# Mutations in a nanobody against an S1 motif domain-containing protein

The starting design is a 118-residue nanobody that sits against its target using all three CDR loops and part of its framework. The target is an S1 motif domain-containing protein from a Planctomycetota bacterium, or possibly one domain of it.

Target sequence: MSCDWLKPYIGCVVVCDLDEFYLVIGTLTDVSDLHLAFVDADLHDHREANSTKEVYVMETRKIGVRVNRARLAIPLHRLVGISRMDEVVA

Starting design: ELQLVESGGGLVQAGGSLTVSCAASGRPLFTFNNGWSRQAPGKERELVAVISTTGVLVYADTVKGRFTISRDNAKNTLYLQMNSLKPEDTAMYYCAAIGGGPTPKTYWGQGTQVTVSG

A model of the two together, with the target as the first chain:
Amino acid sequence: MSCDWLKPYIGCVVVCDLDEFYLVIGTLTDVSDLHLAFVDADLHDHREANSTKEVYVMETRKIGVRVNRARLAIPLHRLVGISRMDEVVA
Amino acid sequence: ELQLVESGGGLVQAGGSLTVSCAASGRPLFTFNNGWSRQAPGKERELVAVISTTGVLVYADTVKGRFTISRDNAKNTLYLQMNSLKPEDTAMYYCAAIGGGPTPKTYWGQGTQVTVSG
């Protein structure tokens, strides 16, 4: 599977849904056929959250990314969905 | 509201050096991840350098070791120092401020043309 469809997201703050309980919110800086790379990312585990995913994302949109990873890479095969943060709707 | 204006582009000989600048007004650049992207005719825009709010520097493989991103917070200005320029570096260079906060938005400047001859 080519990563070409992800290239328009490079340079954007994105929300990535992963195939486990993880959510990644951060600035996408690079993609390959194997991975996505971020700077200033929040690697968030839904199981540990005190709010719903929807509430968490909307809070992040309001206050900015709660950075817990200065650099982060995730395997492309774990990606369920990606959206730009400025396209998240209530 | 944040406005970005690039300058410093021009014609330069292969092997030469050039610095492009991005002056920001309205909001401090250091509250955003800052970046430079470039677009050559007929090609997609590509991100070439980033400086994050946490101090992380990222460069595209095609420019590593030749380009340096930096920011002067007192002047609210982002720089890209380009050394060992190649004809393949010919492009319109765009400044970006990549933000979170009340309305997450990426701000772009209008671009400055860099042309590398020879």
């Amino acid at each position: 599977m080519s990563c070409d469809w992800l290239k328009p997201y490079i340079g954007c703050v994105v929300v990535c849904d992963l195939d486990e309980f993880y959510l990644v919110i951060g600035t996408l800086t690079d993609v390959s056929d194997l991975h996505l790379a971020f700077v200033d990312a929040d690697l968030h585990d839904h199981r540990e959250a005190n709010s719903t995913k929807e509430v968490y994302v909307m809070e992040t949109r309001k206050i900015g990314v709660r950075v817990n990873r200065a650099r982060l890479a995730i395997p492309l095969h774990r990606l369920v969905g990606i959206s730009r943060m400025d396209e998240v709707v209530a | 509201e944040l406005q970005l204006v690039e300058s410093g582009g021009g014609l330069v000989q292969a092997g030469g050096s050039l610095t492009v600048s991005c002056a920001a007004s309205g909001r401090p650049l250091f509250t955003f991840n800052n970046g430079w992207s470039r677009q050559a005719p007929g090609k997609e825009r590509e991100l070439v350098a980033v400086i994050s709010t946490t101090g992380v520097l990222v460069y595209a493989d095609t420019v590593k070791g030749r380009f340096t991103i930096s920011r002067d917070n007192a002047k609210n200005t982002l720089y890209l120092q380009m050394n060992s320029l190649k004809p393949e570096d010919t492009a319109m260079y765009y400044c970006a401020a990549i933000g979170g906060g009340p309305t997450p938005k990426t701000y772009w400047g209008q671009g400055t043309q860099v042309t590398v001859s020879g």

All structures and outcomes here are computed predictions, untested by experiment. Numbering is sequential along each chain, without an antibody scheme, and residues belong to the nanobody unless marked as the target's.

In CDR2, Ser52, Thr53 and Thr54 hydrogen-bond to target Asp40, while Val56 and Leu57 meet target Arg71. Asn33 of CDR1 bonds to target Thr27, and framework Leu47 rests on target Ile10 and Thr29. CDR3 stretches from target Gly11 to target Arg61 and Met85. Each design is made from and compared with the reference, the best design so far, which is initially the start.

## G101L and T106S

Gly101 grazes target Arg61, Lys62 and Gly64, and Thr106 hydrogen-bonds to the backbone of target Gly11. With both mutated, predicted affinity is lower. Leu101 lies against target Ile63 and Gly64, but Ser106 loses the hydrogen bond, which may outweigh that gain.

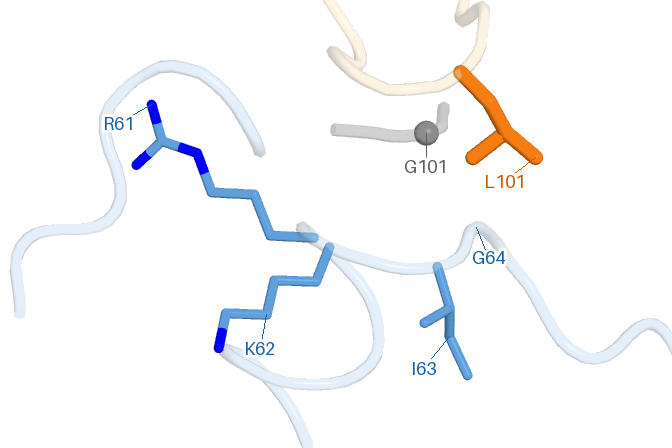
G101L beside target Arg61 to Gly64, with the old side chain gray, the new one orange and target residues blue. Only one of the repeated predictions is pictured each time, with dashes for its possible hydrogen bonds; only those that persist from model to model count as bonds in the text.

## S52Y and G100T

Ser52 touches target Val39 and bonds to target Asp40, while Gly100 brushes target Gly64. Predicted affinity is far lower, and the nanobody cannot be placed reliably. Tyrosine may be too large for the serine's space, though either mutation could be responsible.

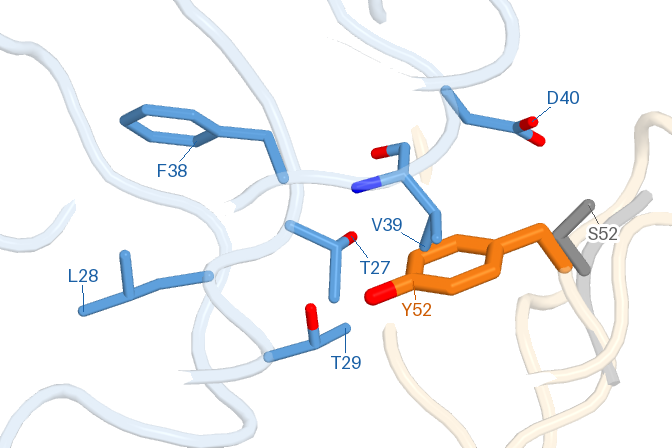
S52Y laid onto the reference pose, near target Thr27, Val39 and Asp40.

## N33R, I98Y and P104L

Asn33 contacts target Thr27 and Asp40, Ile98 target Gly11, Cys12 and Thr27, and Pro104 target Arg61 and Met85. Replacing them gives far lower predicted affinity. No dependable pose emerges, perhaps because arginine and tyrosine crowd the surface around target Thr27.

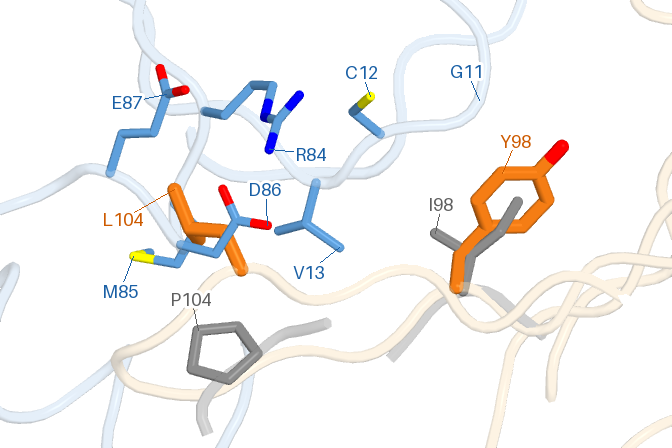
P104L and I98Y laid onto the reference pose, near target Gly11, Val13 and Met85.

## G99S and P104F

Gly99 skims target Val13, and Pro104 rests on target Arg61 and Met85. Predicted affinity is higher, and this design becomes the reference. Phe104 keeps the proline's partners and adds target Val13, Thr60, Gly64 and Asp86, while Ser99 stays in light contact. The ring's broader coverage probably explains the gain, although the two mutations are not tested separately.

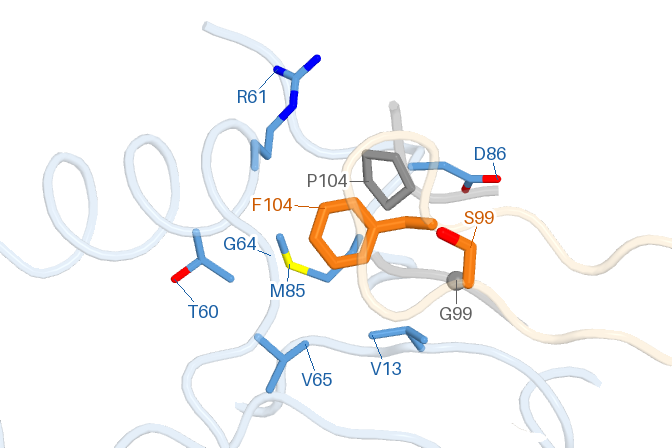
P104F and G99S with target Val13, Thr60, Arg61 and Met85.

## T53R and S99V

Thr53 bonds to target Asp40 through both backbone and side chain, whereas Ser99 only grazes target Val13. This pair leaves predicted affinity far lower. Despite its complementary charge, Arg53 hardly reaches target Asp40, and Val99 adds no packing. The lost hydrogen bonds are a likely cause.

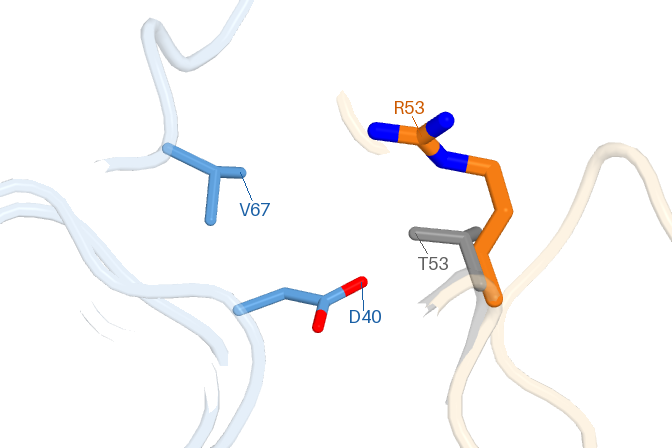
T53R with target Asp40 and Val67.

## N33I and V56I

Asn33 bonds to target Thr27 and touches target Asp40, and Val56 lies on target Val39 and Ala70. The design has higher predicted affinity, so both mutations are carried forward. Ile33 packs against the asparagine's former partners, and Ile56 keeps the valine's, although Thr106 loses its bond to target Gly11. Nonpolar packing may suit position 33 better than a hydrogen bond, since target Thr27 also offers a methyl group.

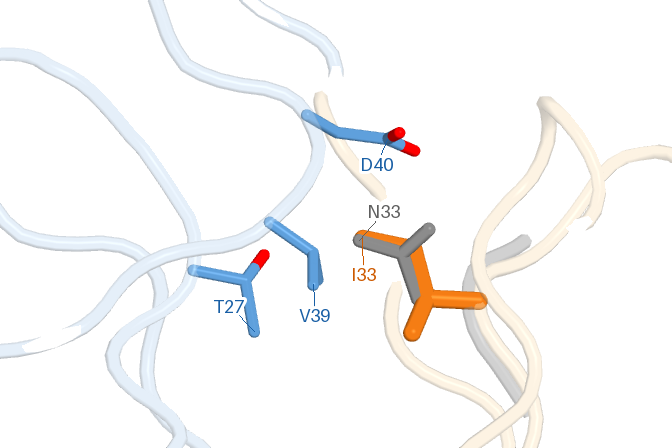
N33I with target Thr27, Val39 and Asp40.

## I33T, G101S and T103N

Ile33 sits against target Thr27 and Asp40, Gly101 brushes target Gly64, and Thr103 has no lasting contact. Predicted affinity is much lower. Ser101 gains a bond to the backbone of target Gly64, but Thr33 gives up the isoleucine's packing and Gly100 loses a backbone bond to target Val65. These losses probably dominate.

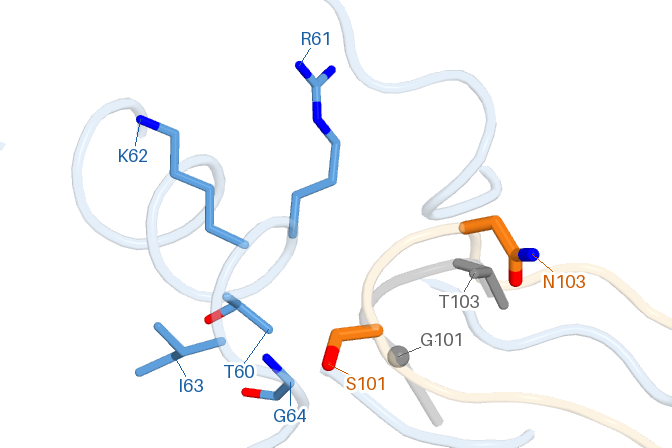
G101S and T103N beside target Thr60 to Gly64.

## I33W, G100P and P102E

Ile33 meets target Thr27 and Asp40, Gly100 pairs with the backbone of target Val65, and Pro102 leans on target Lys62. The result is far lower predicted affinity, with no reliable pose. Tryptophan may not fit, and proline lacks the amide hydrogen that backbone pairing may require.

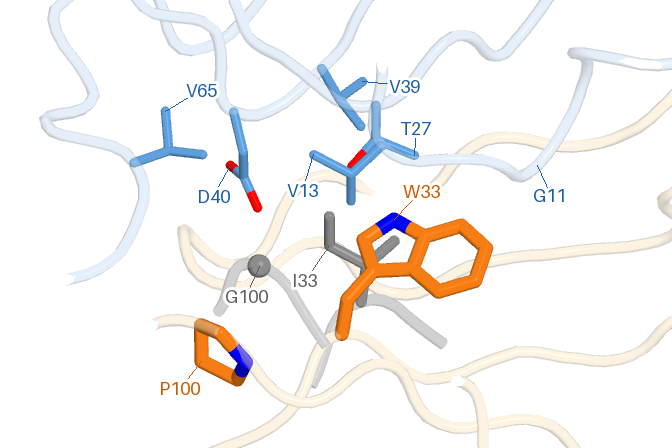
I33W and G100P with target Thr27, Asp40 and Val65.

## T53V and I98L

Thr53 bonds to and packs against target Asp40, and Ile98 touches target Gly11. Predicted affinity comes out lower. Leu98 shifts onto target Cys12, Val13 and Thr27, while Val53 retains only the backbone bond. Valine resembles threonine in shape, so the missing hydroxyl is a plausible cause.

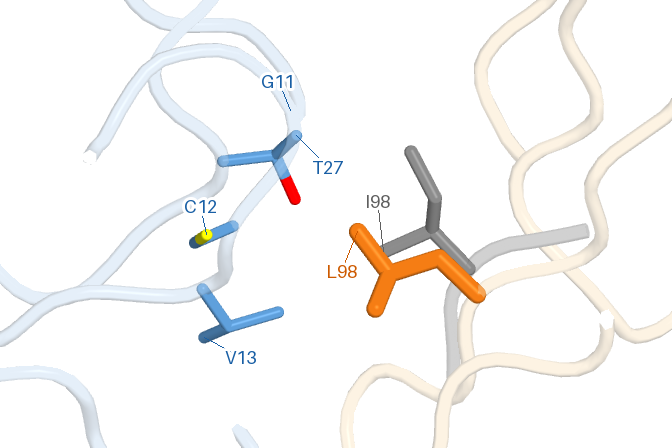
I98L with target Gly11, Cys12, Val13 and Thr27.

## N34T and G100L

Asn34 makes no persistent contact, and Gly100 bonds to the backbone of target Val65. Predicted affinity is essentially unchanged, and the reference stays. Leu100 keeps that bond and packs against target Asp40 and Val65, but Thr53 loses its packing on target Asp40, so the effects may cancel.

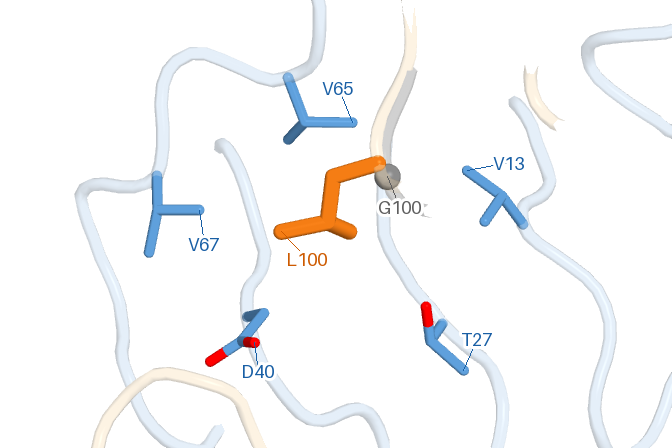
G100L with target Asp40, Val65 and Val67.

## T53S and V58T

Thr53 holds target Asp40, while Val58 lightly touches target Thr29 and Val39. Together these mutations make predicted affinity far lower. Ser53 preserves the hydrogen bonding but not the packing, and Ile33 and Phe104 slip from target Thr27 and Val65, respectively. Threonine's methyl may help seat the interface, though the contacts hardly explain so large a drop.

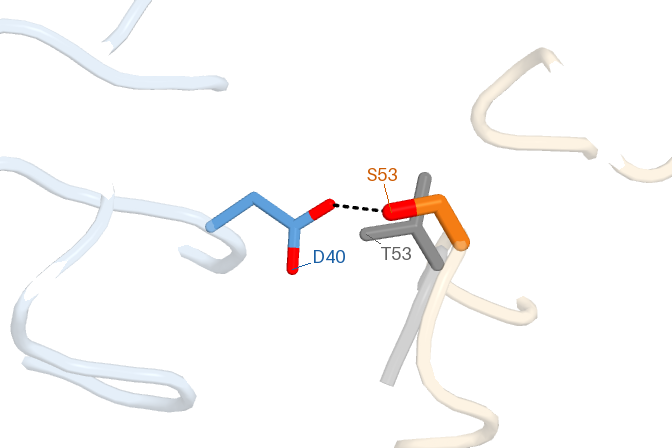
T53S with target Asp40.

## I33Y and F104Q

Ile33 covers target Thr27 and Asp40, and Phe104 spans a patch including target Val13, Arg61 and Met85. Predicted affinity is far lower, and the pose is uncertain. Crowding at position 33 and loss of the aromatic ring at 104 could each contribute.

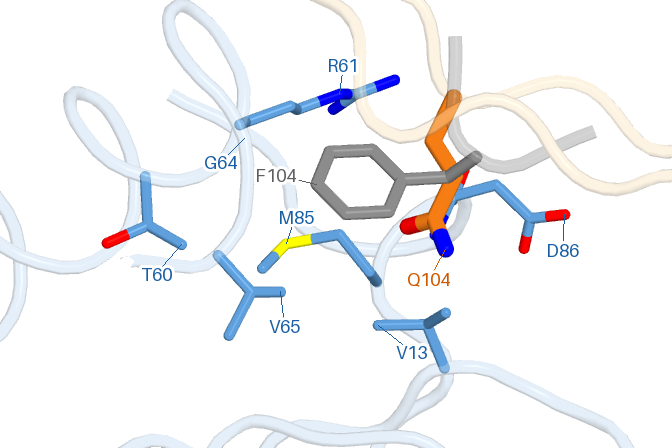
F104Q with target Val13, Arg61 and Met85.

## T53K, F104M and T106S

Thr53 engages target Asp40, Phe104 covers the patch around target Val13, and Thr106 skims target Gly11. This design is lower in predicted affinity. Lys53 keeps only the backbone bond, Met104 no longer packs against target Arg61, Gly64 or Val65, and Ser106 has no stable contact. Thinner contact in both loops probably accounts for the decline.

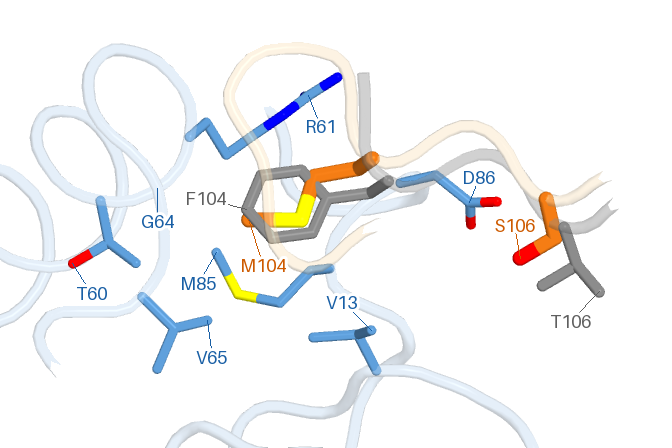
F104M and T106S with target Val13, Thr60 and Met85.

## I56V and L57P

Ile56 rests on target Val39 and Ala70, and the Leu57 backbone bonds to target Arg71. Lower predicted affinity follows. Val56 packs against target Arg71 instead, while Pro57 loses the bond, possibly because proline constrains the local backbone.

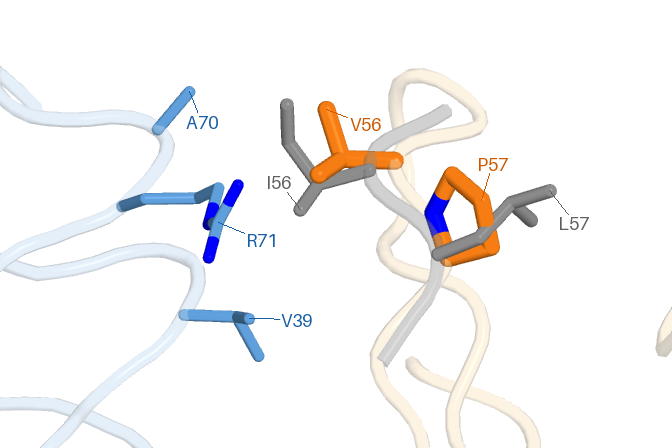
I56V and L57P with target Val39, Ala70 and Arg71.

## T53Y, G101Q and F104M

Thr53 bonds to target Asp40, Gly101 grazes target Gly64, and Phe104 lies across target Val13, Val65 and their neighbours. Predicted affinity is much lower. Gln101 bonds to the backbone of target Ile63, but Tyr53 loses the side-chain hydrogen bond, Met104 misses both target valines, and Gly100 unpairs from target Val65. The new contact apparently cannot compensate.

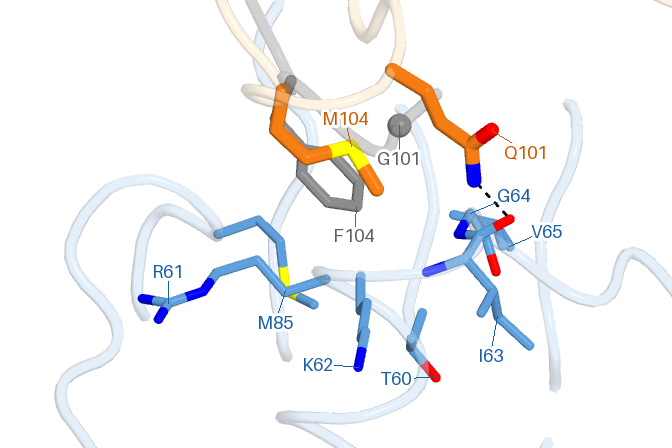
F104M and G101Q with target Thr60 to Val65 and Met85.

## I33V, I56V and G100L

Ile33 contacts target Thr27 and Asp40, Ile56 target Val39 and Ala70, and Gly100 the backbone of target Val65. Predicted affinity is higher, making this the new reference. Val33 adds target Val39, Val56 lies on target Ala70 and Arg71, and Leu100 packs against target Asp40 and Val65 with its backbone bond intact. G100L made little difference alongside N34T, so the gain may depend on the combination, perhaps with the smaller Val33 leaving room for leucine.

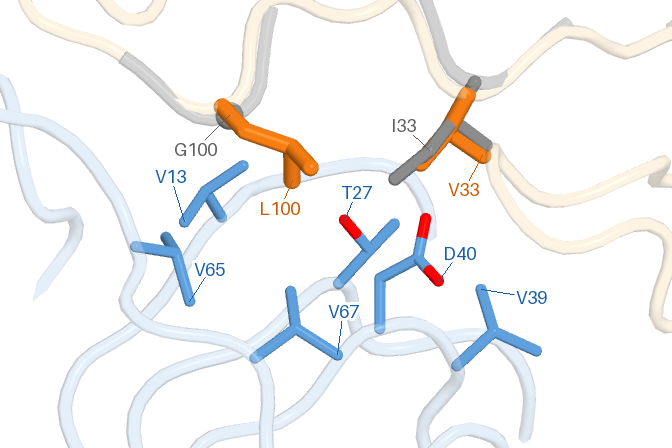
G100L and I33V with target Thr27, Val39, Asp40 and Val65.

## V33Y, S99I and T106V

Val33 nestles against target Thr27, Val39 and Asp40, while Ser99 and Thr106 brush target Val13 and Gly11, respectively. The design shows far lower predicted affinity and has no trustworthy pose. This matches the other designs with a large residue at 33, suggesting that space there is limited.

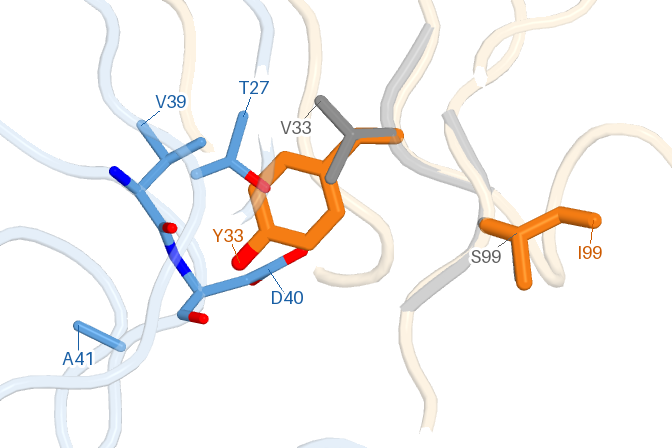
V33Y and S99I laid onto the reference pose, near target Thr27, Val39 and Asp40.

## T31G, V33T and K105R

Val33 touches target Thr27, Val39 and Asp40, whereas Thr31 and Lys105 have no consistent partner. Predicted affinity is lower. Thr33 trades the valine's packing for a hydrogen bond to target Asp40, and the other positions stay unengaged, which again suggests a nonpolar preference at 33.

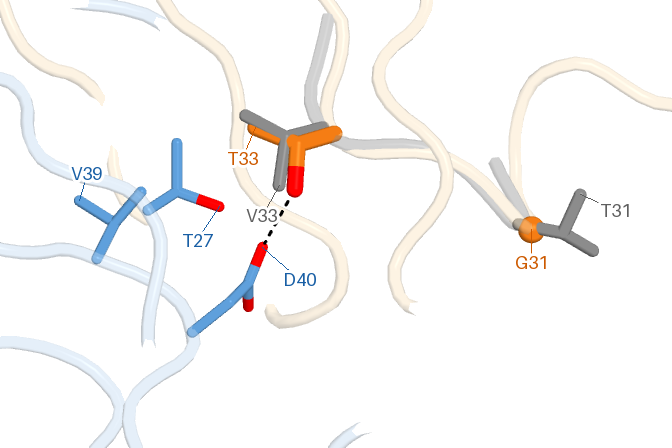
V33T and T31G with target Thr27, Val39 and Asp40.

## The design with N33V, G99S, G100L and P104F

The best design overall is the reference produced by I33V, I56V and G100L. It differs from the start by N33V, G99S, G100L and P104F, with valine restored at 56. Its predicted affinity is far higher than the start's, and its interface is modelled with confidence.

Final sequence: ELQLVESGGGLVQAGGSLTVSCAASGRPLFTFVNGWSRQAPGKERELVAVISTTGVLVYADTVKGRFTISRDNAKNTLYLQMNSLKPEDTAMYYCAAISLGPTFKTYWGQGTQVTVSG

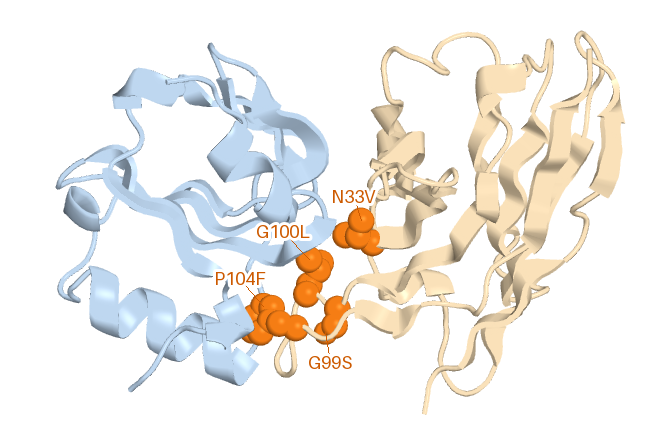
The whole final complex, with the target pale blue, the nanobody pale orange and side chains that differ from the start as orange spheres.

## What the predictions favor

Every design changes several residues, so preferences at single positions are inferences. The predictions favor hydrogen bonding to target Asp40, surrounded by close nonpolar packing. Threonine suits position 53, supplying both a hydroxyl and a methyl. Position 33 does best with valine or isoleucine against target Thr27, and leucine at 100, alongside Val33, adds packing while keeping the backbone bond to target Val65. Phenylalanine at 104 covers target Val13, Thr60, Arg61 and Met85, while Val56 and the Leu57 backbone hold target Arg71.

The predictions disfavor bulky residues or threonine at 33, tyrosine at 52, replacements for Thr53, flexible or polar substitutes for Phe104, and proline at 57 or 100, where the backbone forms hydrogen bonds. They also favor keeping Gly101, since every design with a side chain there gains local contacts yet has lower predicted affinity.